The target is the bacterial ribonuclease VapC: MRLLLDSVVLIDHFNGLAAATRFLEGAQGEAAISVVTRAEVLTGFDRRAARKAAQLLDCFPTLAIDQAIADAAAELRREHGWKLPDAFQAAIAQHHGLKLVTRNRRDFPPERHDFVLIPYRA

The starting design is a minibinder of 68 residues: MTYQEKFEFGAKKHLSNPKTEGGYGSKKFADYLYNLFLDQSDEEGHKKYFEQFLRLLRNAGYDTSELQ

Structure prediction before any mutation:
């Protein structure tokens, strides 16, 4: 396990971006999602569509948030001004030694954050 | 073979071990694609998801020449 997928990668795939689909195809066996990603993806669908979205999400291990991760996310938010969901993704990735896969260069420039991987350009 | 026959043959040949490491990986993704494939009502939809399945197999290192 080497990768943590940010919500945007799954959302791009469901929006039909071929680059995201190819990334997910190539990431099998190497990627996890967090409970943050799962919630953010599912909330974008009605109940029927959410069942199909959940089938894709079930292809990835789902990482939880505990108190240690919550405390780390609070500190990252204070330090970087990240929105709380982004701070949780960063905290989960760093806690597990994973690369956070996101195209959000504004909040997560890979030049400043060695745990960040940019998967494709949108 | 039809796209459905090729899909099923490829999955049986390459992904028949029901336990991949951790229960996550190419088998579950192939099952997801197959369900999308079965939801299609025309040949273009079947081709679309069969081609995604072929890419999945090639990314996992399998020889797909018999399926093309």

The site on VapC is mostly helical. One side runs from Thr21 to Gly26 and into a loop carrying Gln28 and Gly29. The other runs from Lys52 to Phe60, with His13 nearby. Target Leu24, Leu56 and Cys59 offer nonpolar surface among otherwise largely polar neighbours. The binder's second helix lays Tyr24, Lys28, Phe29 and Tyr32 across the site, while its third brings in Arg55, Leu56 and Asn59. All structures and binding effects described here are inferred by computation, and none has been observed experimentally.

Each variant is compared with the reference, the best design up to that point. The first is S26L+F29L, both in the second helix. Binder Ser26 only grazes target Gln28, whereas Phe29 nestles among target Leu24, Glu25, Gln28, Leu56 and Cys59. The pair is predicted to diminish binding sharply, and the complex cannot be modelled with confidence. Losing the broad aromatic face is the likelier cause, though the two replacements are not separated here.

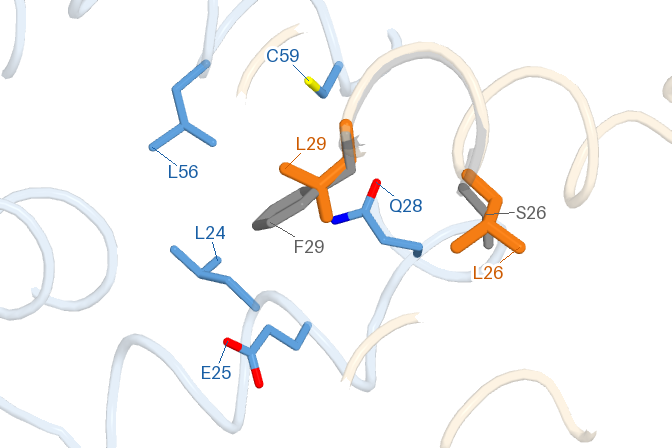
F29L and S26L laid onto the reference pose near target Leu24, Glu25, Gln28, Leu56 and Cys59, with old side chains gray, new ones orange and target residues blue. Here and below, any dashes link polar atoms that lie close in one sampled model; the discussion ignores those that don't recur across predictions.

N59R lengthens a third-helix residue that rests against target Gly26. Predicted binding is about the same, so the asparagine stays. The arginine lies along target Glu25 and Gly26 and hydrogen-bonds to the Glu25 backbone, but binder Phe29 loses its packing with target Leu24, as does binder Arg55 with target Glu25. The gains and losses may cancel.

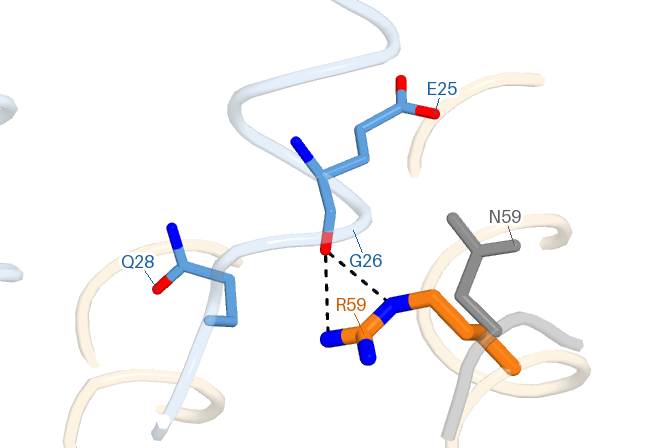
N59R beside target Glu25, Gly26 and Gln28.

D31S removes a negative charge from the second helix, where the aspartate just brushes target Gln55. The modelled binding hardly changes, and the replacement is not kept. Serine finds no lasting partner, and binder Tyr24 slips off target Cys59. Position 31 seems too peripheral to matter much.

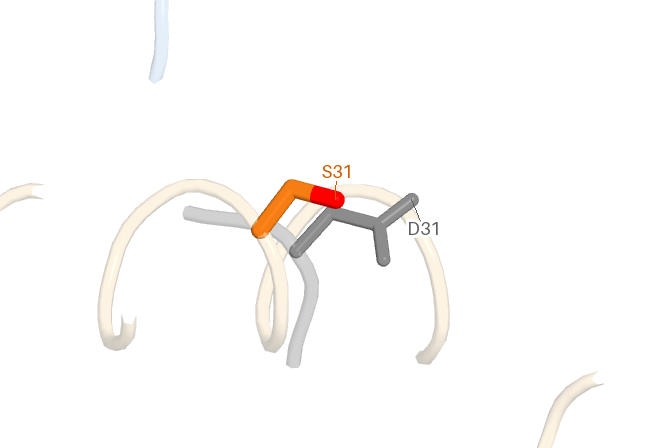
D31S, with no target residue close enough to be drawn.

Binder Tyr32 hydrogen-bonds to target His13 and leans on target Gln55 and Leu56. Replacing it with methionine, Y32M, is predicted to diminish binding greatly. No dependable bound arrangement emerges. A flexible thioether supplies neither the flat ring nor the hydroxyl, and either loss could be responsible.

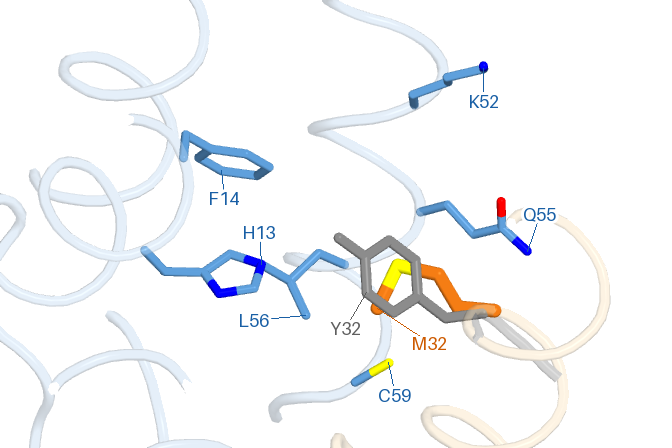
Y32M laid onto the reference pose, with target His13, Phe14, Lys52, Gln55, Leu56 and Cys59.

F29H alters only the ring that reaches from target Leu24 and Gln28 across to Leu56 and Cys59. It is predicted to diminish binding, and the binder's placement becomes uncertain. Histidine is aromatic but smaller and more polar than phenylalanine, which probably makes it a poorer cover for this nonpolar patch.

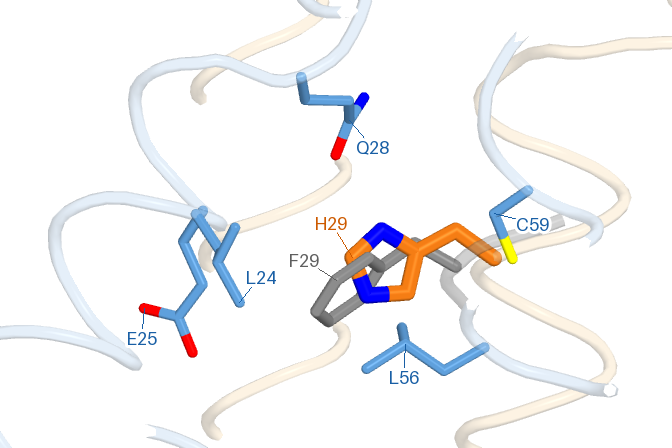
F29H among target Leu24, Glu25, Gln28, Leu56 and Cys59.

S26K puts a long, positive side chain where serine lightly touches target Gln28. Binding is expected to stay much as it is, and the reference is unchanged. The lysine donates a hydrogen bond to the target Gln28 backbone, and binder Gln52 now meets target Thr21. Such a bond may gain little over those both partners already make with water.

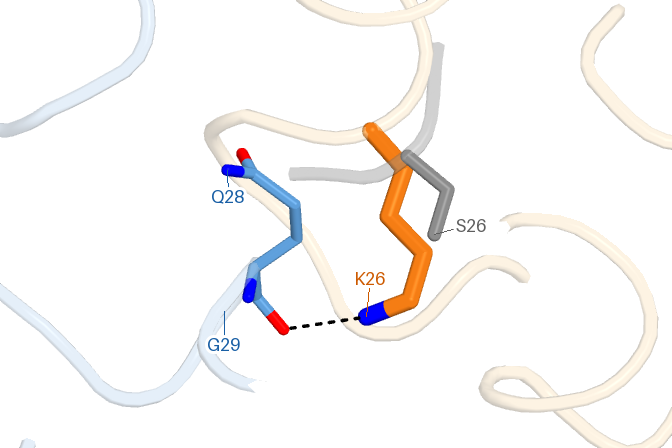
S26K next to target Gln28 and Gly29.

Y32F keeps the ring that lies against target Gln55 and Leu56 and deletes only the hydroxyl, the group able to bond to target His13. The prediction is a large drop in binding, with no trustworthy model of the complex. Since methionine and phenylalanine both lack that hydroxyl, it appears important in the starting design, plausibly through the bond to His13.

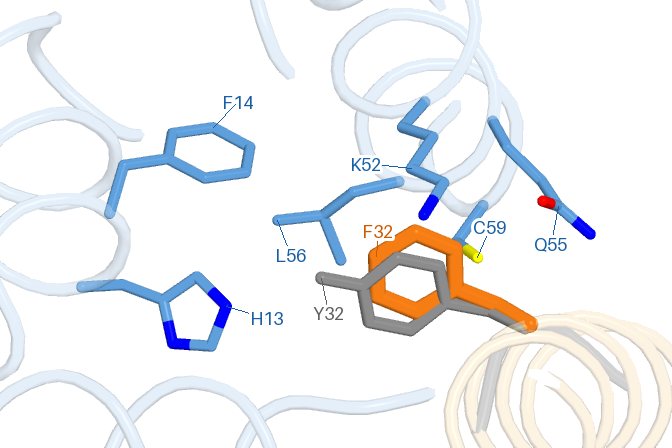
Y32F laid onto the reference pose, with target His13, Phe14, Lys52, Gln55, Leu56 and Cys59.

Y24K replaces a second-helix tyrosine that sits against target Cys59, Phe60 and Pro61. This is predicted to boost binding, and the variant becomes the reference. The lysine holds no steady contact with VapC, so the contacts do not explain the gain. A longer-range attraction to target Asp58 is one possibility.

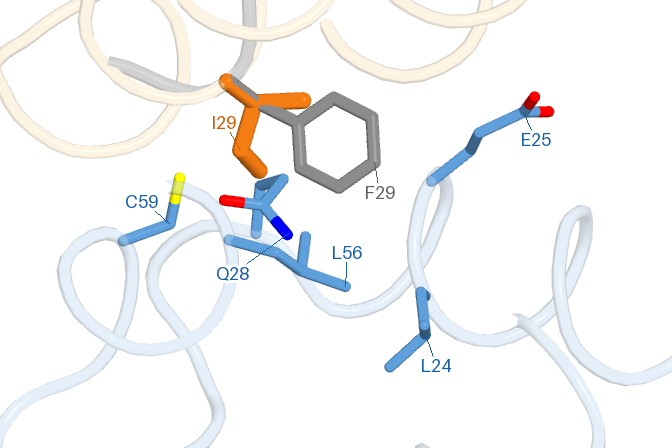
Y24K near target Asp58, Cys59, Phe60 and Pro61.

On that background, G22K adds a side chain in the same helix, at a glycine with no stable target contact. It is predicted to boost binding strongly and is carried forward. The lysine skims target Gly26, Gln28, Gly29 and Glu30, while binder Leu56 and Asn59 both gain packing against target Glu25. Attraction to Glu30 may contribute, and replacing a flexible glycine could also steady the helix.

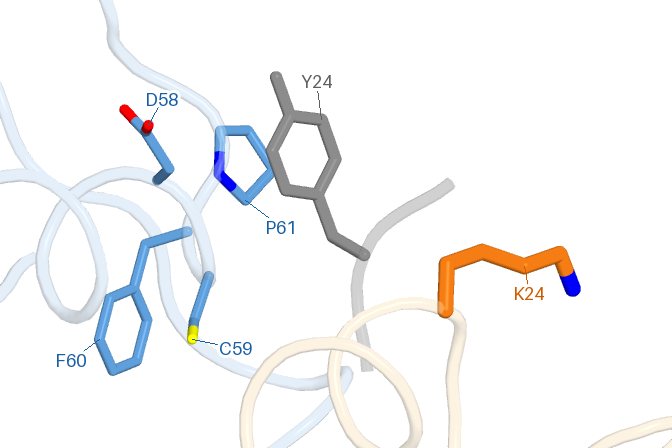
Y24K



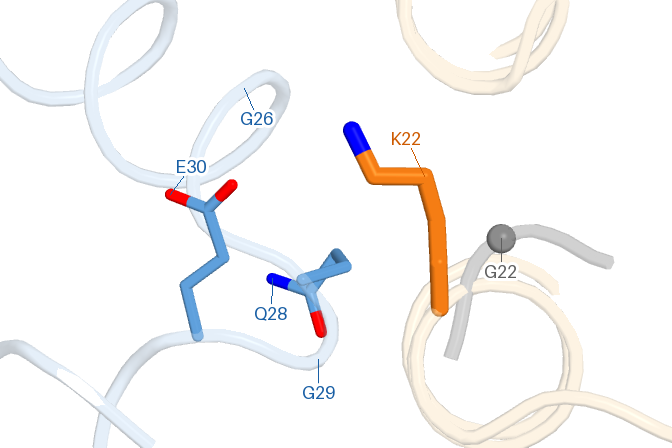
G22K beside target Gly26, Gln28, Gly29 and Glu30.

L36Q puts an amide farther along the second helix, where leucine touches target Lys52. Computed binding is essentially level, so the reference keeps its leucine. The glutamine hydrogen-bonds to target Gln55, binder Lys22 bonds to the backbone of target Gly26 and Gln28, and binder Tyr32 reaches target Cys59. However, binder Tyr32 and Asn35 lose their bonds to target His13 and Gln55, respectively, and binder Phe29 leaves target Leu24. It looks like an even trade.

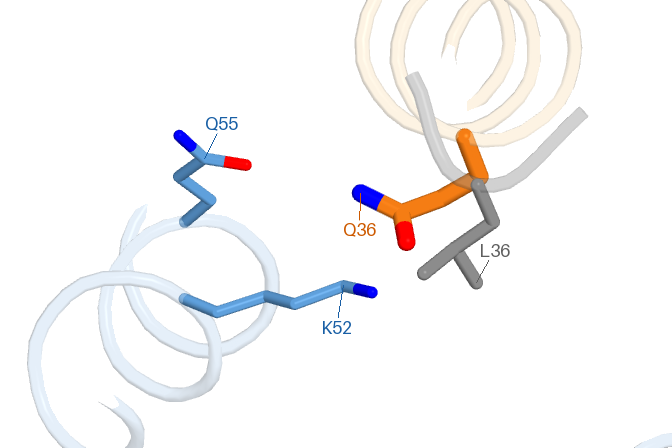
L36Q with target Lys52 and Gln55.

F29W+Q52N enlarges the central ring between target Leu24 and Cys59 and shortens a third-helix glutamine that contacts target Thr21. Together they are predicted to diminish binding severely. Tryptophan keeps the phenylalanine's partners and adds target His13 and Phe60, while the new asparagine scarcely reaches target Glu25. Binder Leu56 and Asn59 lose their packing against Glu25, and Asn59 also leaves target Gly26. The bulky indole may wedge the third helix away, but the shorter residue at 52 could share the blame.

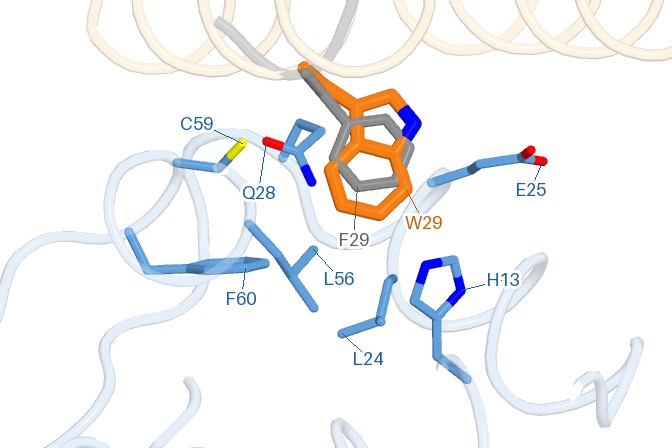
F29W among target His13, Leu24, Glu25, Gln28, Leu56, Cys59 and Phe60.

F29Y adds a hydroxyl to the same phenylalanine, which contacts target Leu24, Glu25, Gln28, Leu56 and Cys59. The replacement is predicted to boost binding and joins the reference. Tyrosine retains Gln28, Leu56 and Cys59 as partners. Binder Lys22 gains bonds to the backbone of target Gly26 and Gln28, and binder Tyr32 settles against target Cys59. Meanwhile, binder Tyr32 and Asn35 give up their bonds to target His13 and Gln55, and binder Asn59 its packing with target Glu25.

A six-membered ring may simply fit best here, with the hydroxyl encouraging a slightly different seating. L36Q causes similar shifts without a predicted gain, though, so the contacts are an incomplete explanation. The bond to target His13 is apparently dispensable in this setting.

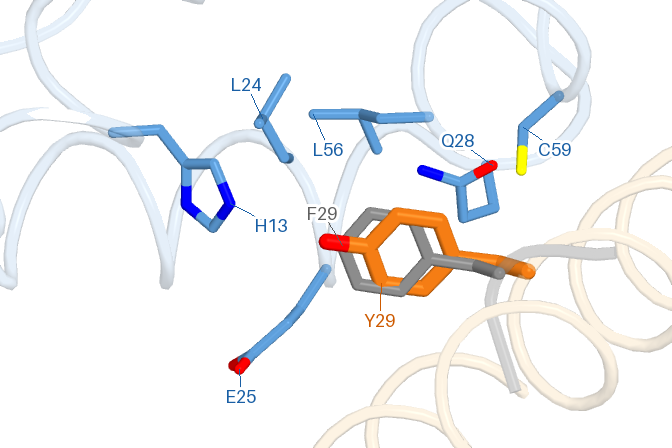
F29Y among target His13, Leu24, Glu25, Gln28, Leu56 and Cys59.

G25A+L36Q changes two second-helix positions. Binder Gly25 makes glancing contact with target Gln28 and Gly29, and binder Leu36 by now has no consistent partner. The combination is predicted to boost binding, and both replacements are kept. Alanine presses against target Gln28 and glutamine hydrogen-bonds to target Gln55, although binder Lys22 loses its bond to target Gly26 and its salt bridge with target Glu30. Alanine may fill a small gap and stiffen the helix, and glutamine may be worth more now that binder Asn35 has released Gln55. Neither is tested alone on this background.

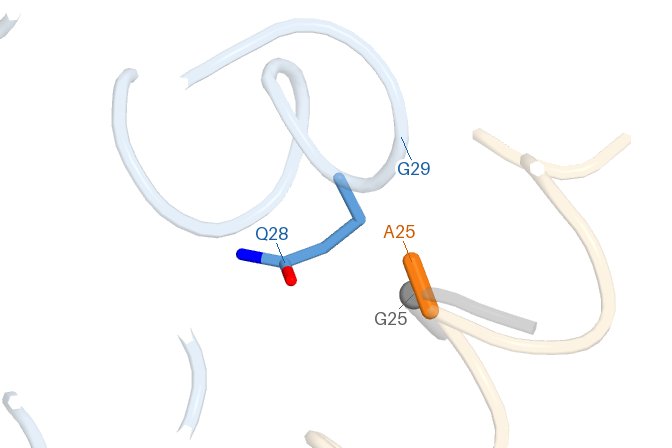
G25A next to target Gln28 and Gly29.

Q52Y places an aromatic ring where the binder's glutamine lies against target Thr21 and Glu25. Predicted binding falls steeply. The tyrosine keeps only Thr21. Binder Tyr32 regains its bond to target His13, but binder Lys28 and Asn59 lose theirs to the backbone of target Asp58 and Glu25, respectively. Changes on both helices suggest that the ring shifts the whole binder.

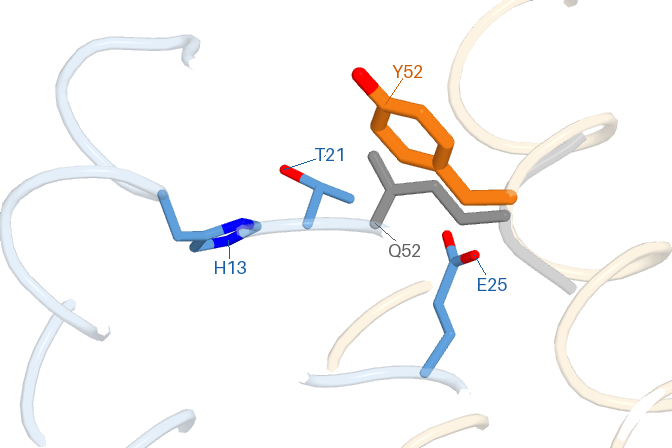
Q52Y with target His13, Thr21 and Glu25.

L56Q swaps the third-helix leucine resting on target Gln28 for a polar residue of similar size. It is predicted to diminish binding markedly. The glutamine makes no persistent contact, and packing is also lost between binder Ala25 and target Gln28, binder Tyr32 and target Cys59, and binder Gln52 and target Glu25. The leucine probably acts as a nonpolar support that keeps its neighbours seated.

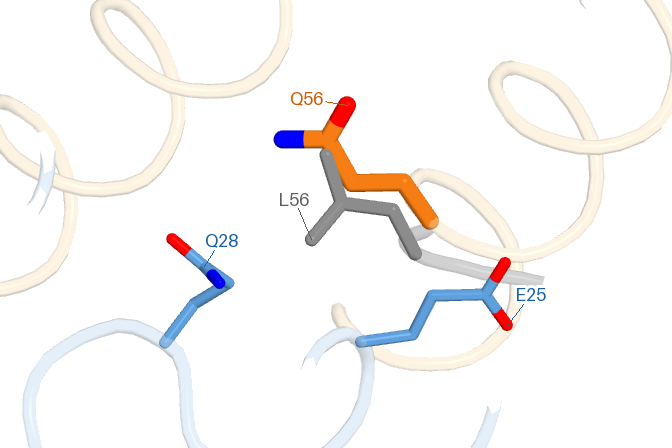
L56Q near target Glu25 and Gln28.

N59A trims the binder asparagine that now hydrogen-bonds to the backbone of target Glu25 and touches target Gly26. Binding is predicted to be roughly unchanged, and the reference stands. Alanine only brushes those two residues. As with arginine, the result suggests that hydrogen bonding at this edge adds little.

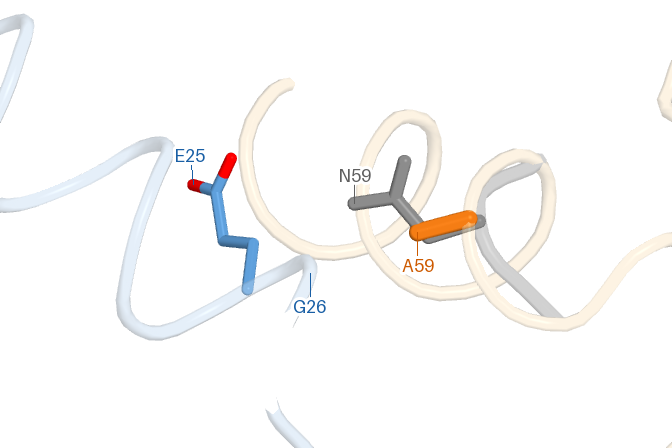
N59A beside target Glu25 and Gly26.

The best design overall carries G22K+Y24K+G25A+F29Y+L36Q. It has a confidently modelled interface and is predicted to bind far better than the start. Its sequence is: MTYQEKFEFGAKKHLSNPKTEKGKASKKYADYLYNQFLDQSDEEGHKKYFEQFLRLLRNAGYDTSELQ

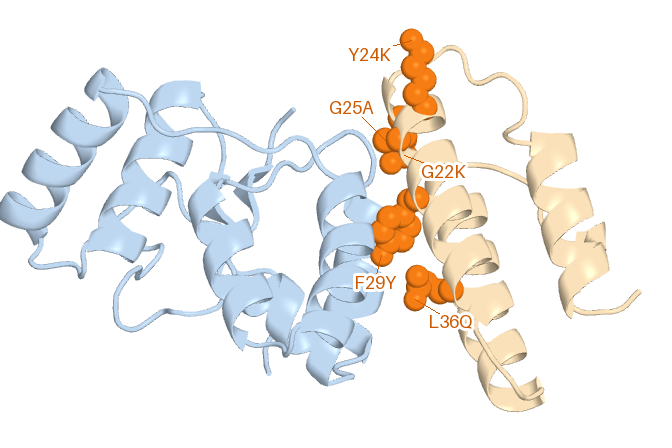
The whole final complex, with the target pale blue, the binder pale orange and the side chains that differ from the start as orange spheres.

The predictions favor a binder anchored by two aromatic residues on its second helix. Tyrosine is preferred at 29, covering target Gln28, Leu56 and Cys59, with phenylalanine next. Tyrosine is also favored at 32, against target Gln55, Leu56 and Cys59. The third helix supports them with a nonpolar Leu56 on target Gln28 and a slender, polar Gln52 on target Thr21 and Glu25. Binder Lys28 bonds to the backbone of target Asp58 and binder Arg55 pairs with target Glu25, though neither is varied.

Around this core, the predictions favor lysine at binder positions 22 and 24, and alanine at 25 together with glutamine at 36. Positions 26, 31 and 59 tolerate the single replacements tried without benefiting from them. The changes to avoid are histidine at 29, methionine or phenylalanine at 32, tyrosine at 52 and glutamine at 56. Aliphatic residues and tryptophan at 29 also look unfavorable, although each appears only alongside a second replacement.